The surface covered by the binder comprised two loops and their neighbouring strands, together with a nearby tyrosine, on a DUF4377 domain-containing protein from Bacteroidota. The binder was an antibody Fv. All structures and binding outcomes described here were predicted, and none was measured.

Target sequence: MIRIILSTITFLLISCNTTNKDEKTIFIGAETKPCNTGVMESQCLQVKWAKNQKDWEHFYSNIEGFKYEQGNEYELIIKEEKVENPPADGSSIKYTLIKEISKNKVANN

Starting Fv: VH: QITLKESGPTLVKPTQTLTLTCTFSGFSLSSSKHGVSWIRQPPGKALEWLALINGKDKTKNNPSLKSRLTVTKDTSKNQVVLTMTNMDPVDTATYYCARVVGMLALGYWGQGTLVTVSS VL: DIQMTQSPSSLSTSVGDRVTITCRASQGVSFFVAWYQQKPGKAPKLLIYEASSLHSGVASRFSGSGSGTDFTFTISSLQPEDVATYFCQQSLELPLTFGQGTKLEIK

Here is the predicted structure of the unmutated complex.
């Protein structure tokens, strides 16, 4: 009983230490751009990892739980995780939407 | 367990056509997103990518070799075939087939086969 | 084509030492870099892909880091069986391109 309780407390403390370390703020641009992904042409989200970043960069991954709508800029909180035993033709890094902070339609004018 | 093995001639004369077969097991090419790649390595030199074929019959060849390369597959035999025309002594190399993992990394390699091009 | 420039071209060090090899891409490749080990007469073996991810069955003394254009491969404590040539590769786009290699030897 006592050893199980101590082990549980230790595990919970370790889990709490990792909870917010894997979360990142990301800014999503209002349009996708063509990018090459192996043998395929794809449309890549355009991202900034900080609000003051000058240039957009390609984002070659998907964000699970995020539905991108063309013409909108977003601020998101996402979780970045290493995938244990990834599929052979899948990425070793997975991104999951934690929170959509904002979604703003960009004016066409 | 994923395995690949290259087979074909080890000696080819200049101007001849080289045909190499990659036989694999432990995966199906029909389910592979990025497929099987051919790579060569001249003795003592860097690796050079040749070609790639996936399960959807999408093929890509190294543009530096122009139209000398053809890659085909026989899914029922778990085989990928490389054909390289107009061989020259500078094409002497160990030829490998490899299965792609992740985006375009080469996770599983055959043992390689040395092809010597000489008179 | 993306050129991969690897440094150093050769390295001689002692068992137990930390080994660092660098690779620079001629243009940004995000985290899409792989590292291979090749022993004489053998096929390359994938050690690291996507800059920092250990491939299945690879010893934990091997690691990688970097993003964009500058990448580092590290052996935390050199073992005798690690004598080999090591290559980086950009794994973002075709044609796949490789570094020239680093020959690692033990003093």
């Amino acid at each position: 009983m006592i050893r199980i309780i101590l082990s549980t407390i230790t595990f919970l403390l370790i889990s709490c230490n990792t909870t917010n370390k894997d979360e990142k703020t990301i800014f999503i641009g209002a349009e996708t751009k063509p990018c090459n992904t192996g043998v395929m042409e794809s449309q890549c989200l355009q991202v900034k990892w900080a609000k003051n970043q000058k240039d957009w960069e390609h984002f070659y991954s998907n964000i699970e739980g995020f539905k991108y709508e063309q013409g909108n800029e977003y601020e998101l909180i996402i979780k970045e995780e290493k995938v244990e035993n990834p599929p052979a033709d899948g990425s070793s890094i997975k991104y999951t939407l934690i929170k959509e902070i904002s979604k703003n339609k960009v004016a066409n004018n | 367990q994923i395995t690949l093995k290259e087979s074909g001639p080890t000696l080819v004369k200049p101007t001849q056509t080289l045909t190499l077969t990659c036989t694999f097991s432990g995966f199906s090419l029909s389910s592979s997103k990025h497929g099987v790649s051919w790579i060569r390595q001249p003795p003592g030199k860097a690796l050079e990518w040749l070609a790639l074929i996936n399960g959807k019959d999408k093929t890509k060849n190294n543009p530096s070799l122009k139209s000398r390369l053809t890659v085909t597959k026989d899914t029922s035999k778990n085989q990928v075939v490389l054909t390289m025309t107009n061989m020259d002594p500078v094409d002497t190399a160990t030829y490998y087939c490899a299965r792609v993992v992740g985006m375009l990394a080469l996770g599983y390699w055959g043992q390689g086969t040395l092809v010597t091009v000489s008179s | 084509d993306i050129q991969m420039t690897q440094s150093p071209s050769s390295l001689s060090t002692s068992v137990g030492d930390r080994v660092t090899i660098t690779c620079r891409a001629s243009q940004g490749v995000s985290f899409f870099v792989a590292w291979y080990q090749q022993k004489p007469g053998k096929a390359p073996k994938l050690l690291i892909y996507e800059a920092s991810s250990l491939h299945s069955g690879v010893a934990s003394r091997f690691s990688g880091s970097g993003s964009g254009t500058d990448f580092t491969f590290t052996i935390s404590s050199l073992q005798p069986e690690d004598v080999a040539t090591y290559f980086c590769q950009q794994s973002l786009e075709l044609p796949l391109t490789f570094g020239q290699g680093t020959k690692l030897e033990i003093k």

Binder residues are marked HC (heavy chain) or LC (light chain) and numbered sequentially along each chain. Initially, the HC loops met target T37–V39, A88 and D89, while the LC covered target G38, Y60, K82 and S91–I93. Each mutant was built from and compared with the parent sequence, meaning the best design up to that point.

With HC S31T and LC E50H engineered in, the Fv was predicted to be a far looser partner. HC S31 had only grazed target D89, whereas LC E50, in CDR-L2, had hydrogen-bonded to target S91 and S92. Histidine may have been a poor substitute for that carboxylate, but the mutant could not be placed reliably on the target. Neither swap was kept.

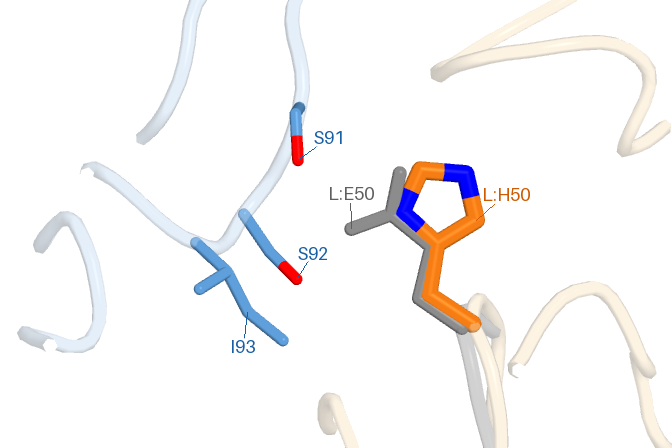
LC E50H overlaid on the parent pose near target S91, S92 and I93, with the old side chain gray, the new one orange and target residues blue. These views use one predicted model apiece and draw its polar contacts as dashes; some don't hold up in repeat predictions, and the text doesn't count them.

For HC S31N, K33T and G102H with LC L94P, computed binding improved over the parent sequence. In CDR-H3, HC H102 retained glycine's backbone hydrogen bond to target A88, rested against target P86 and A88, and bonded to the backbone of target G90. The other swapped positions lost contact to varying degrees, although LC L92 gained a backbone bond to target G38. The histidine was thus a plausible but unproven source of the gain. All four swaps were carried forward.

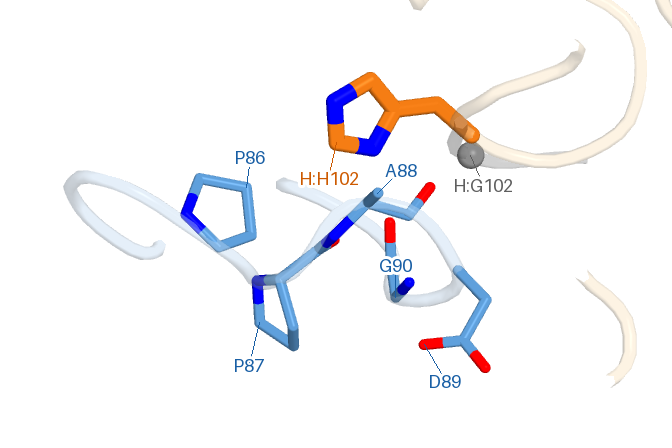
HC G102H beside the target loop from P86 to G90.

Given HC N54H and M103L, the mutant was expected to fall far short of the parent sequence. HC H54 sat more closely against target V39, and HC L103 met target T37 and G38 as methionine had. Elsewhere, HC H34 lost its packing with target D89, and HC K58 with target V39. These modest changes did not readily explain so large a decline, and the mutant was dropped.

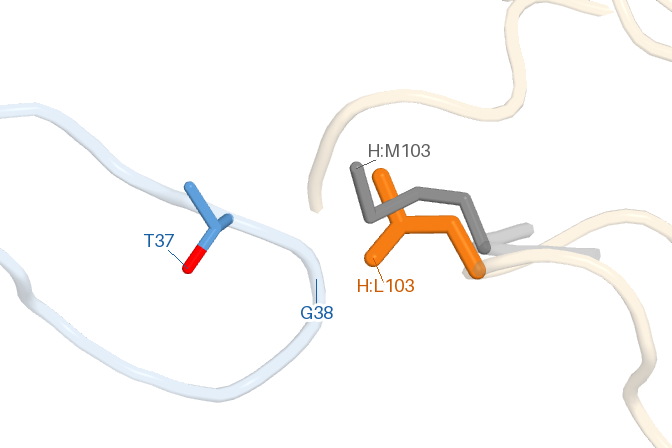
HC M103L beside target T37 and G38.

Where HC L52M, V101W and L104T were made with LC F32M, modelled affinity fell steeply. The HC positions still touched target V39, A88 and G38, respectively, but LC M32 lacked the phenylalanine's contact with target Y60, and HC M103 came away from target G38. Losing the aromatic pairing may have outweighed the packing gained elsewhere. The parent sequence was retained.

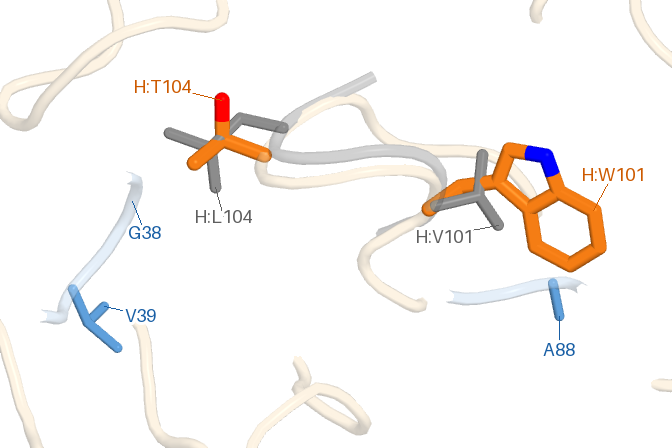
HC L104T and V101W with target G38, V39 and A88.

HC K60M and H102G with LC S30V and E50H were predicted to make the Fv bind much worse. No dependable complex emerged. The swaps removed both the HC histidine ring and the LC carboxylate that had engaged target P86–S92, which probably mattered, but they also altered residues lying against target V39 and Y60. None was adopted.

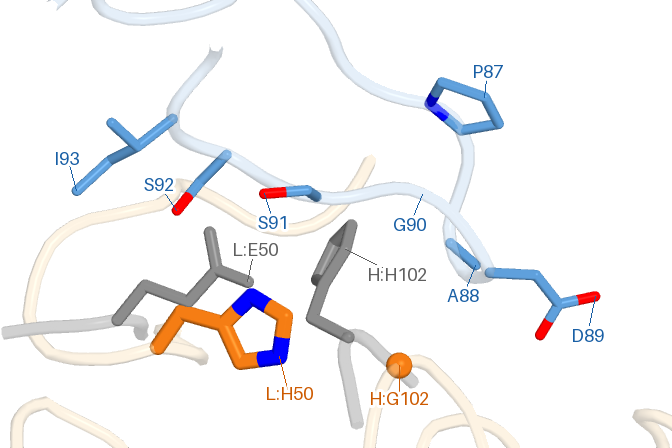
HC H102G and LC E50H along target P87 to I93.

In short, the prediction for HC V101P with LC F31L, E50D and L92N was much worse, and the set was discarded. Its binding geometry was unresolved. Aspartate preserved the charge at LC 50 but, being shorter, may not have reached target S91 and S92. Alternatively, proline could have distorted CDR-H3 beside target A88, or leucine could have fitted target I93 and Y95 less well than LC F31 had.

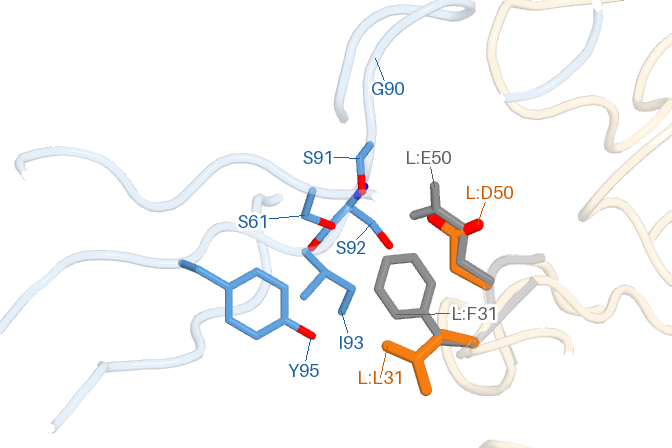
LC E50D and F31L overlaid on the parent pose near target S91, S92, I93 and Y95.

With HC K58P, K60G and L104V and LC E50G introduced, the Fv was modelled as a far weaker partner. Both HC lysines had leaned on target V39, and HC L104 on target G38. Glycine at LC 50 left no side chain to accept hydrogen bonds from the target serines, although without a trustworthy pose the cause remained uncertain. The parent sequence stood.

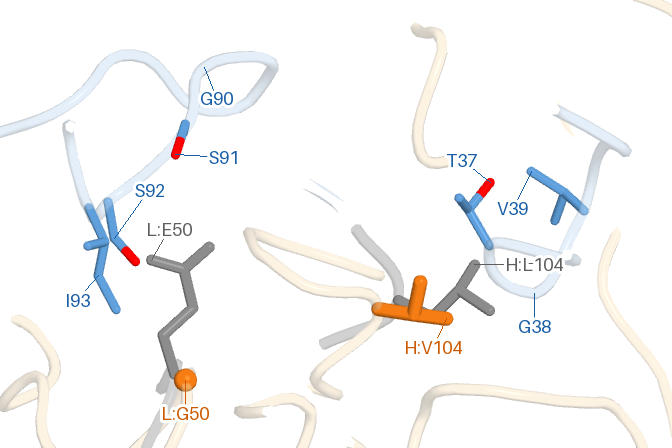
LC E50G and HC L104V with target T37 to V39 and G90 to I93.

For HC T33K and K60R, predicted binding held roughly steady. The restored HC K33 lay against target M40 and D89, while HC R60 exchanged contact with target V39 for a hydrogen bond to target N36 and a salt bridge with target E41. HC N54 and V100 also engaged target V39. Losses at HC H34, HC K58 and LC S30 may have offset these gains, and exposed salt bridges often contribute little. The pair was not retained.

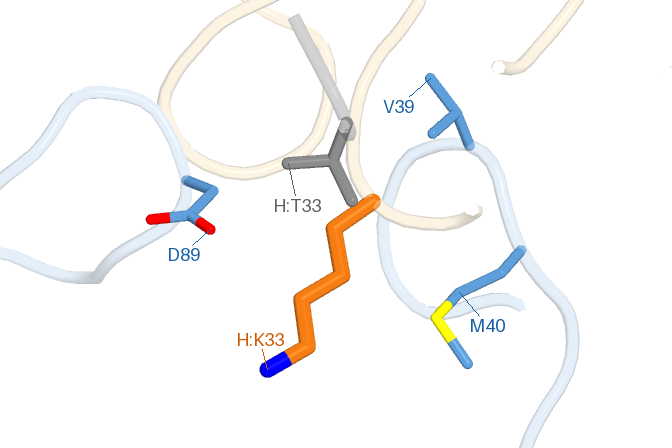
HC T33K beside target V39, M40 and D89.

Given HC K60L and R99Y with LC S30D and F31A, the mutant was expected to trail the parent sequence by a wide margin. Its position on the target was uncertain. Alanine removed the CDR-L1 ring that had covered target I93 and Y95, and aspartate put a charge where serine had met target Y60. Either could have been costly, as could the HC changes near target V39 and A88. All were set aside.

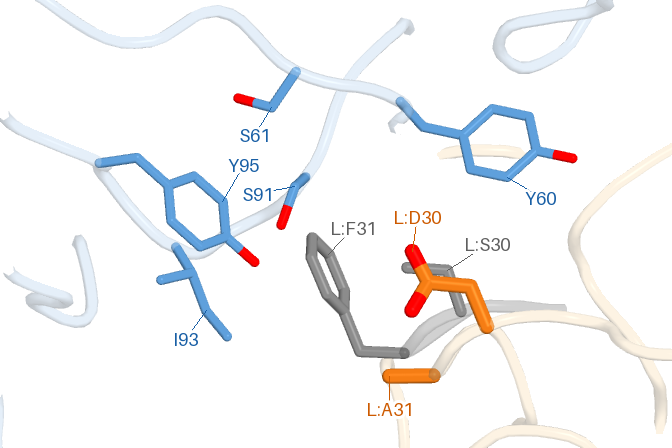
LC F31A and S30D near target Y60, I93 and Y95.

Where HC M103S and LC E50S were made, computed affinity dropped sharply, and the parent sequence stayed. No reliable pose was obtained. Serine was presumably too short to reproduce either the methionine's packing against target T37 and G38 or the glutamate's hydrogen bonds to target S91 and S92.

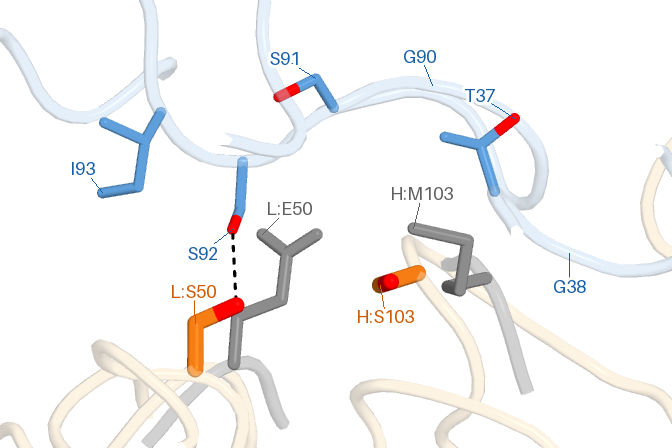
LC E50S and HC M103S with target T37, G38, S91 and S92.

HC T33K and H102G were predicted to make the Fv bind far worse. HC G102 kept the backbone bond to target A88 but lost the ring's packing and the bond to target G90. HC K33 and N54 gained contacts, while HC K58 and K60 left target V39 and LC L92 lost its bond to target G38. Because HC T33K had been tolerated alongside HC K60R, removal of the histidine was the likelier cause. Neither reversion was kept.

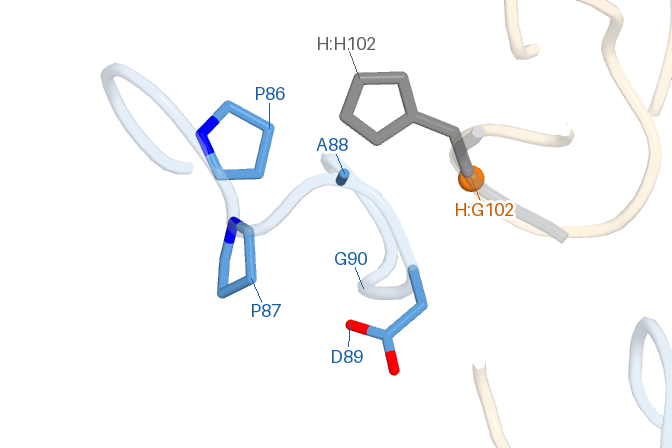
HC H102G beside target P86 to G90.

In a word, the prediction for HC S32P and T33K was better. In CDR-H1, proline settled against target M40, where serine had made no lasting contact, and lysine lay more fully against target D89. HC N54 bonded to the backbone of target V39 and HC K58 moved from target V39 to E41, while HC H34 and K60 lost contacts. Earlier mutants containing HC T33K had not improved, suggesting that proline helped through nonpolar packing or loop stiffening, although it was never tested alone. Both swaps entered the parent sequence.

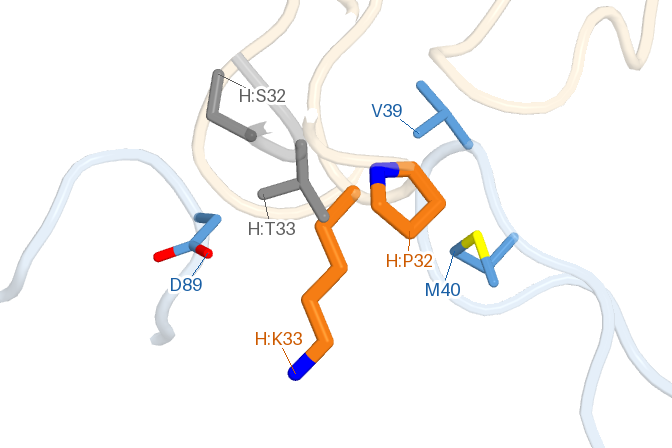
HC T33K and S32P beside target V39, M40 and D89.

With HC V101T and L104I engineered in, the Fv was expected to be a looser partner. The new residues met target A88 and G38, respectively, just as before, so the contacts did not account for the decline. Added polarity beside alanine, or altered branching against glycine, may have impaired the fit. The swaps were dropped.

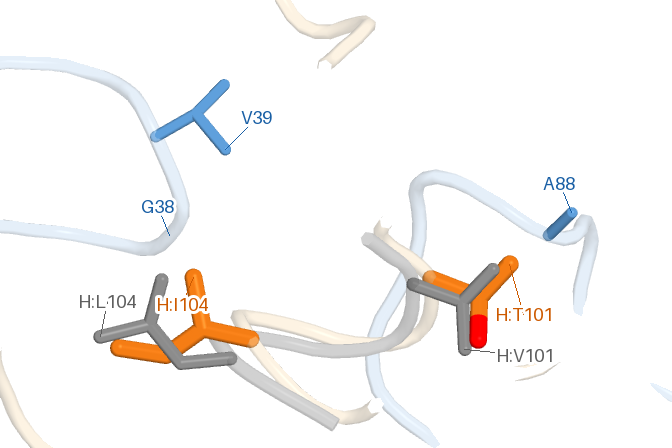
HC L104I and V101T with target G38, V39 and A88.

For HC H102F with LC E50T, S52D and S53E, modelled binding deteriorated greatly. Phenylalanine kept the backbone bond to target A88, but lay along target D89–S91 and lacked histidine's bond to target G90. LC T50 lost the bonds to the target serines. LC D52 and E53 formed salt bridges with target R3, and LC E53 also with target K82, but these apparently could not compensate. The parent sequence was unchanged.

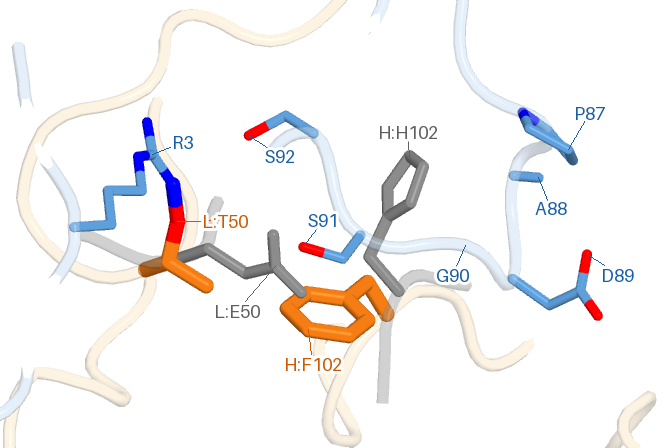
HC H102F and LC E50T with target R3 and P87 to S92.

Given HC R99K and M103I with LC F31H and S52G, the mutant was expected to fall far below the parent sequence. Methionine at HC 103 had spanned target T37, G38 and Y60, whereas the branched isoleucine reached only G38. LC G52 held target K82 through its backbone alone, LC H31 put a more polar ring against target I93, and HC K99 lost a marginal contact with target A88. These changes may have added up, and none was kept.

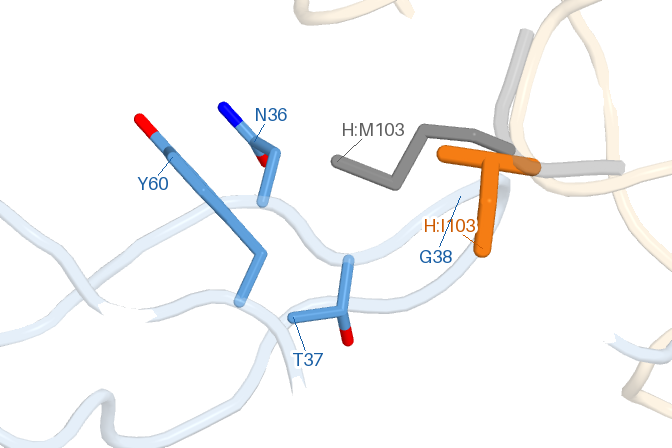
HC M103I with target N36, T37, G38 and Y60.

Where LC F31L and S53D were made, predicted affinity fell markedly. Leucine only brushed target I93, on which the phenyl ring had rested. LC D53 kept a hydrogen bond to target S92 and formed a salt bridge with target K82, but LC S52 lost its bonds to that lysine and HC H102 parted from target P86. The new charge may therefore have displaced existing interactions. This mutant was not adopted.

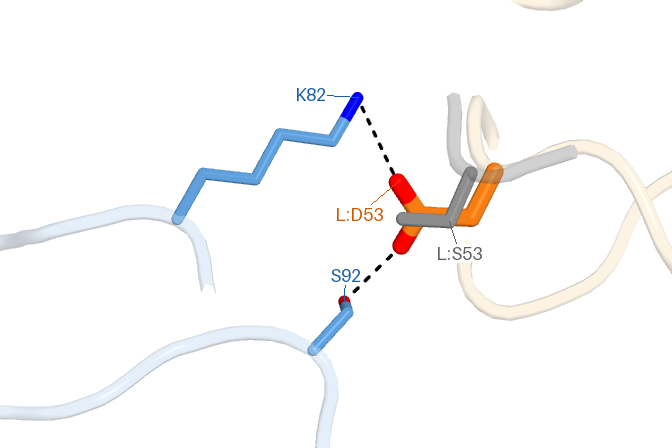
LC S53D beside target K82 and S92.

The best design overall carried HC S31N, S32P and G102H and LC L94P, with HC K33 restored. It was predicted to bind far better than the starting Fv, and its interface was modelled with moderate confidence.

Final Fv: VH: QITLKESGPTLVKPTQTLTLTCTFSGFSLSNPKHGVSWIRQPPGKALEWLALINGKDKTKNNPSLKSRLTVTKDTSKNQVVLTMTNMDPVDTATYYCARVVHMLALGYWGQGTLVTVSS VL: DIQMTQSPSSLSTSVGDRVTITCRASQGVSFFVAWYQQKPGKAPKLLIYEASSLHSGVASRFSGSGSGTDFTFTISSLQPEDVATYFCQQSLEPPLTFGQGTKLEIK

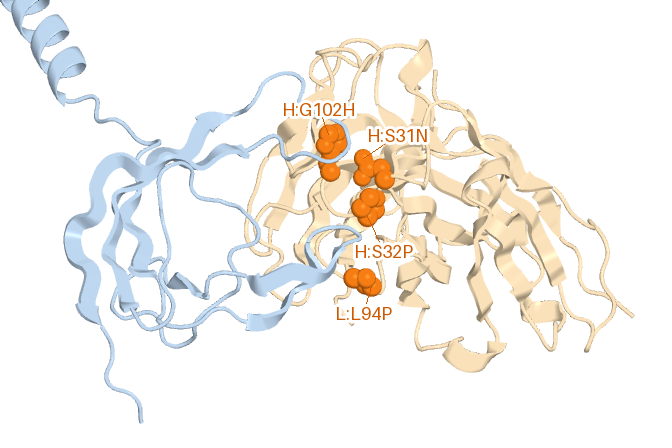
The whole final complex, with the target pale blue, the binder pale orange and side chains differing from the start shown as orange spheres.

Since every mutant combined swaps, the preferences at individual positions remained inferences. Along target P86–S92, the predictions favored closely fitted hydrogen-bonding groups: histidine at HC 102, which offered both ring packing and a polar contact, and glutamate at LC 50, facing the target serines. Every mutant that replaced this glutamate, even with aspartate, was predicted to bind far worse. Small, neutral serines at LC 52 and 53 suited target K82 and S92.

Elsewhere, the predictions favored nonpolar side chains of particular shapes: flexible methionine at HC 103 and leucine at HC 104 over target G38, valine at HC 101 against target A88, and phenylalanines at LC 31 and 32 against target I93 and Y60. Proline at HC 32 with lysine at HC 33 suited target M40 and D89, while HC 60 tolerated arginine in place of lysine. The predictions argued against shrinking or reshaping the CDR-H3 side chains, replacing the CDR-L1 phenyl rings, and trading the CDR-L2 hydrogen bonds for new salt bridges.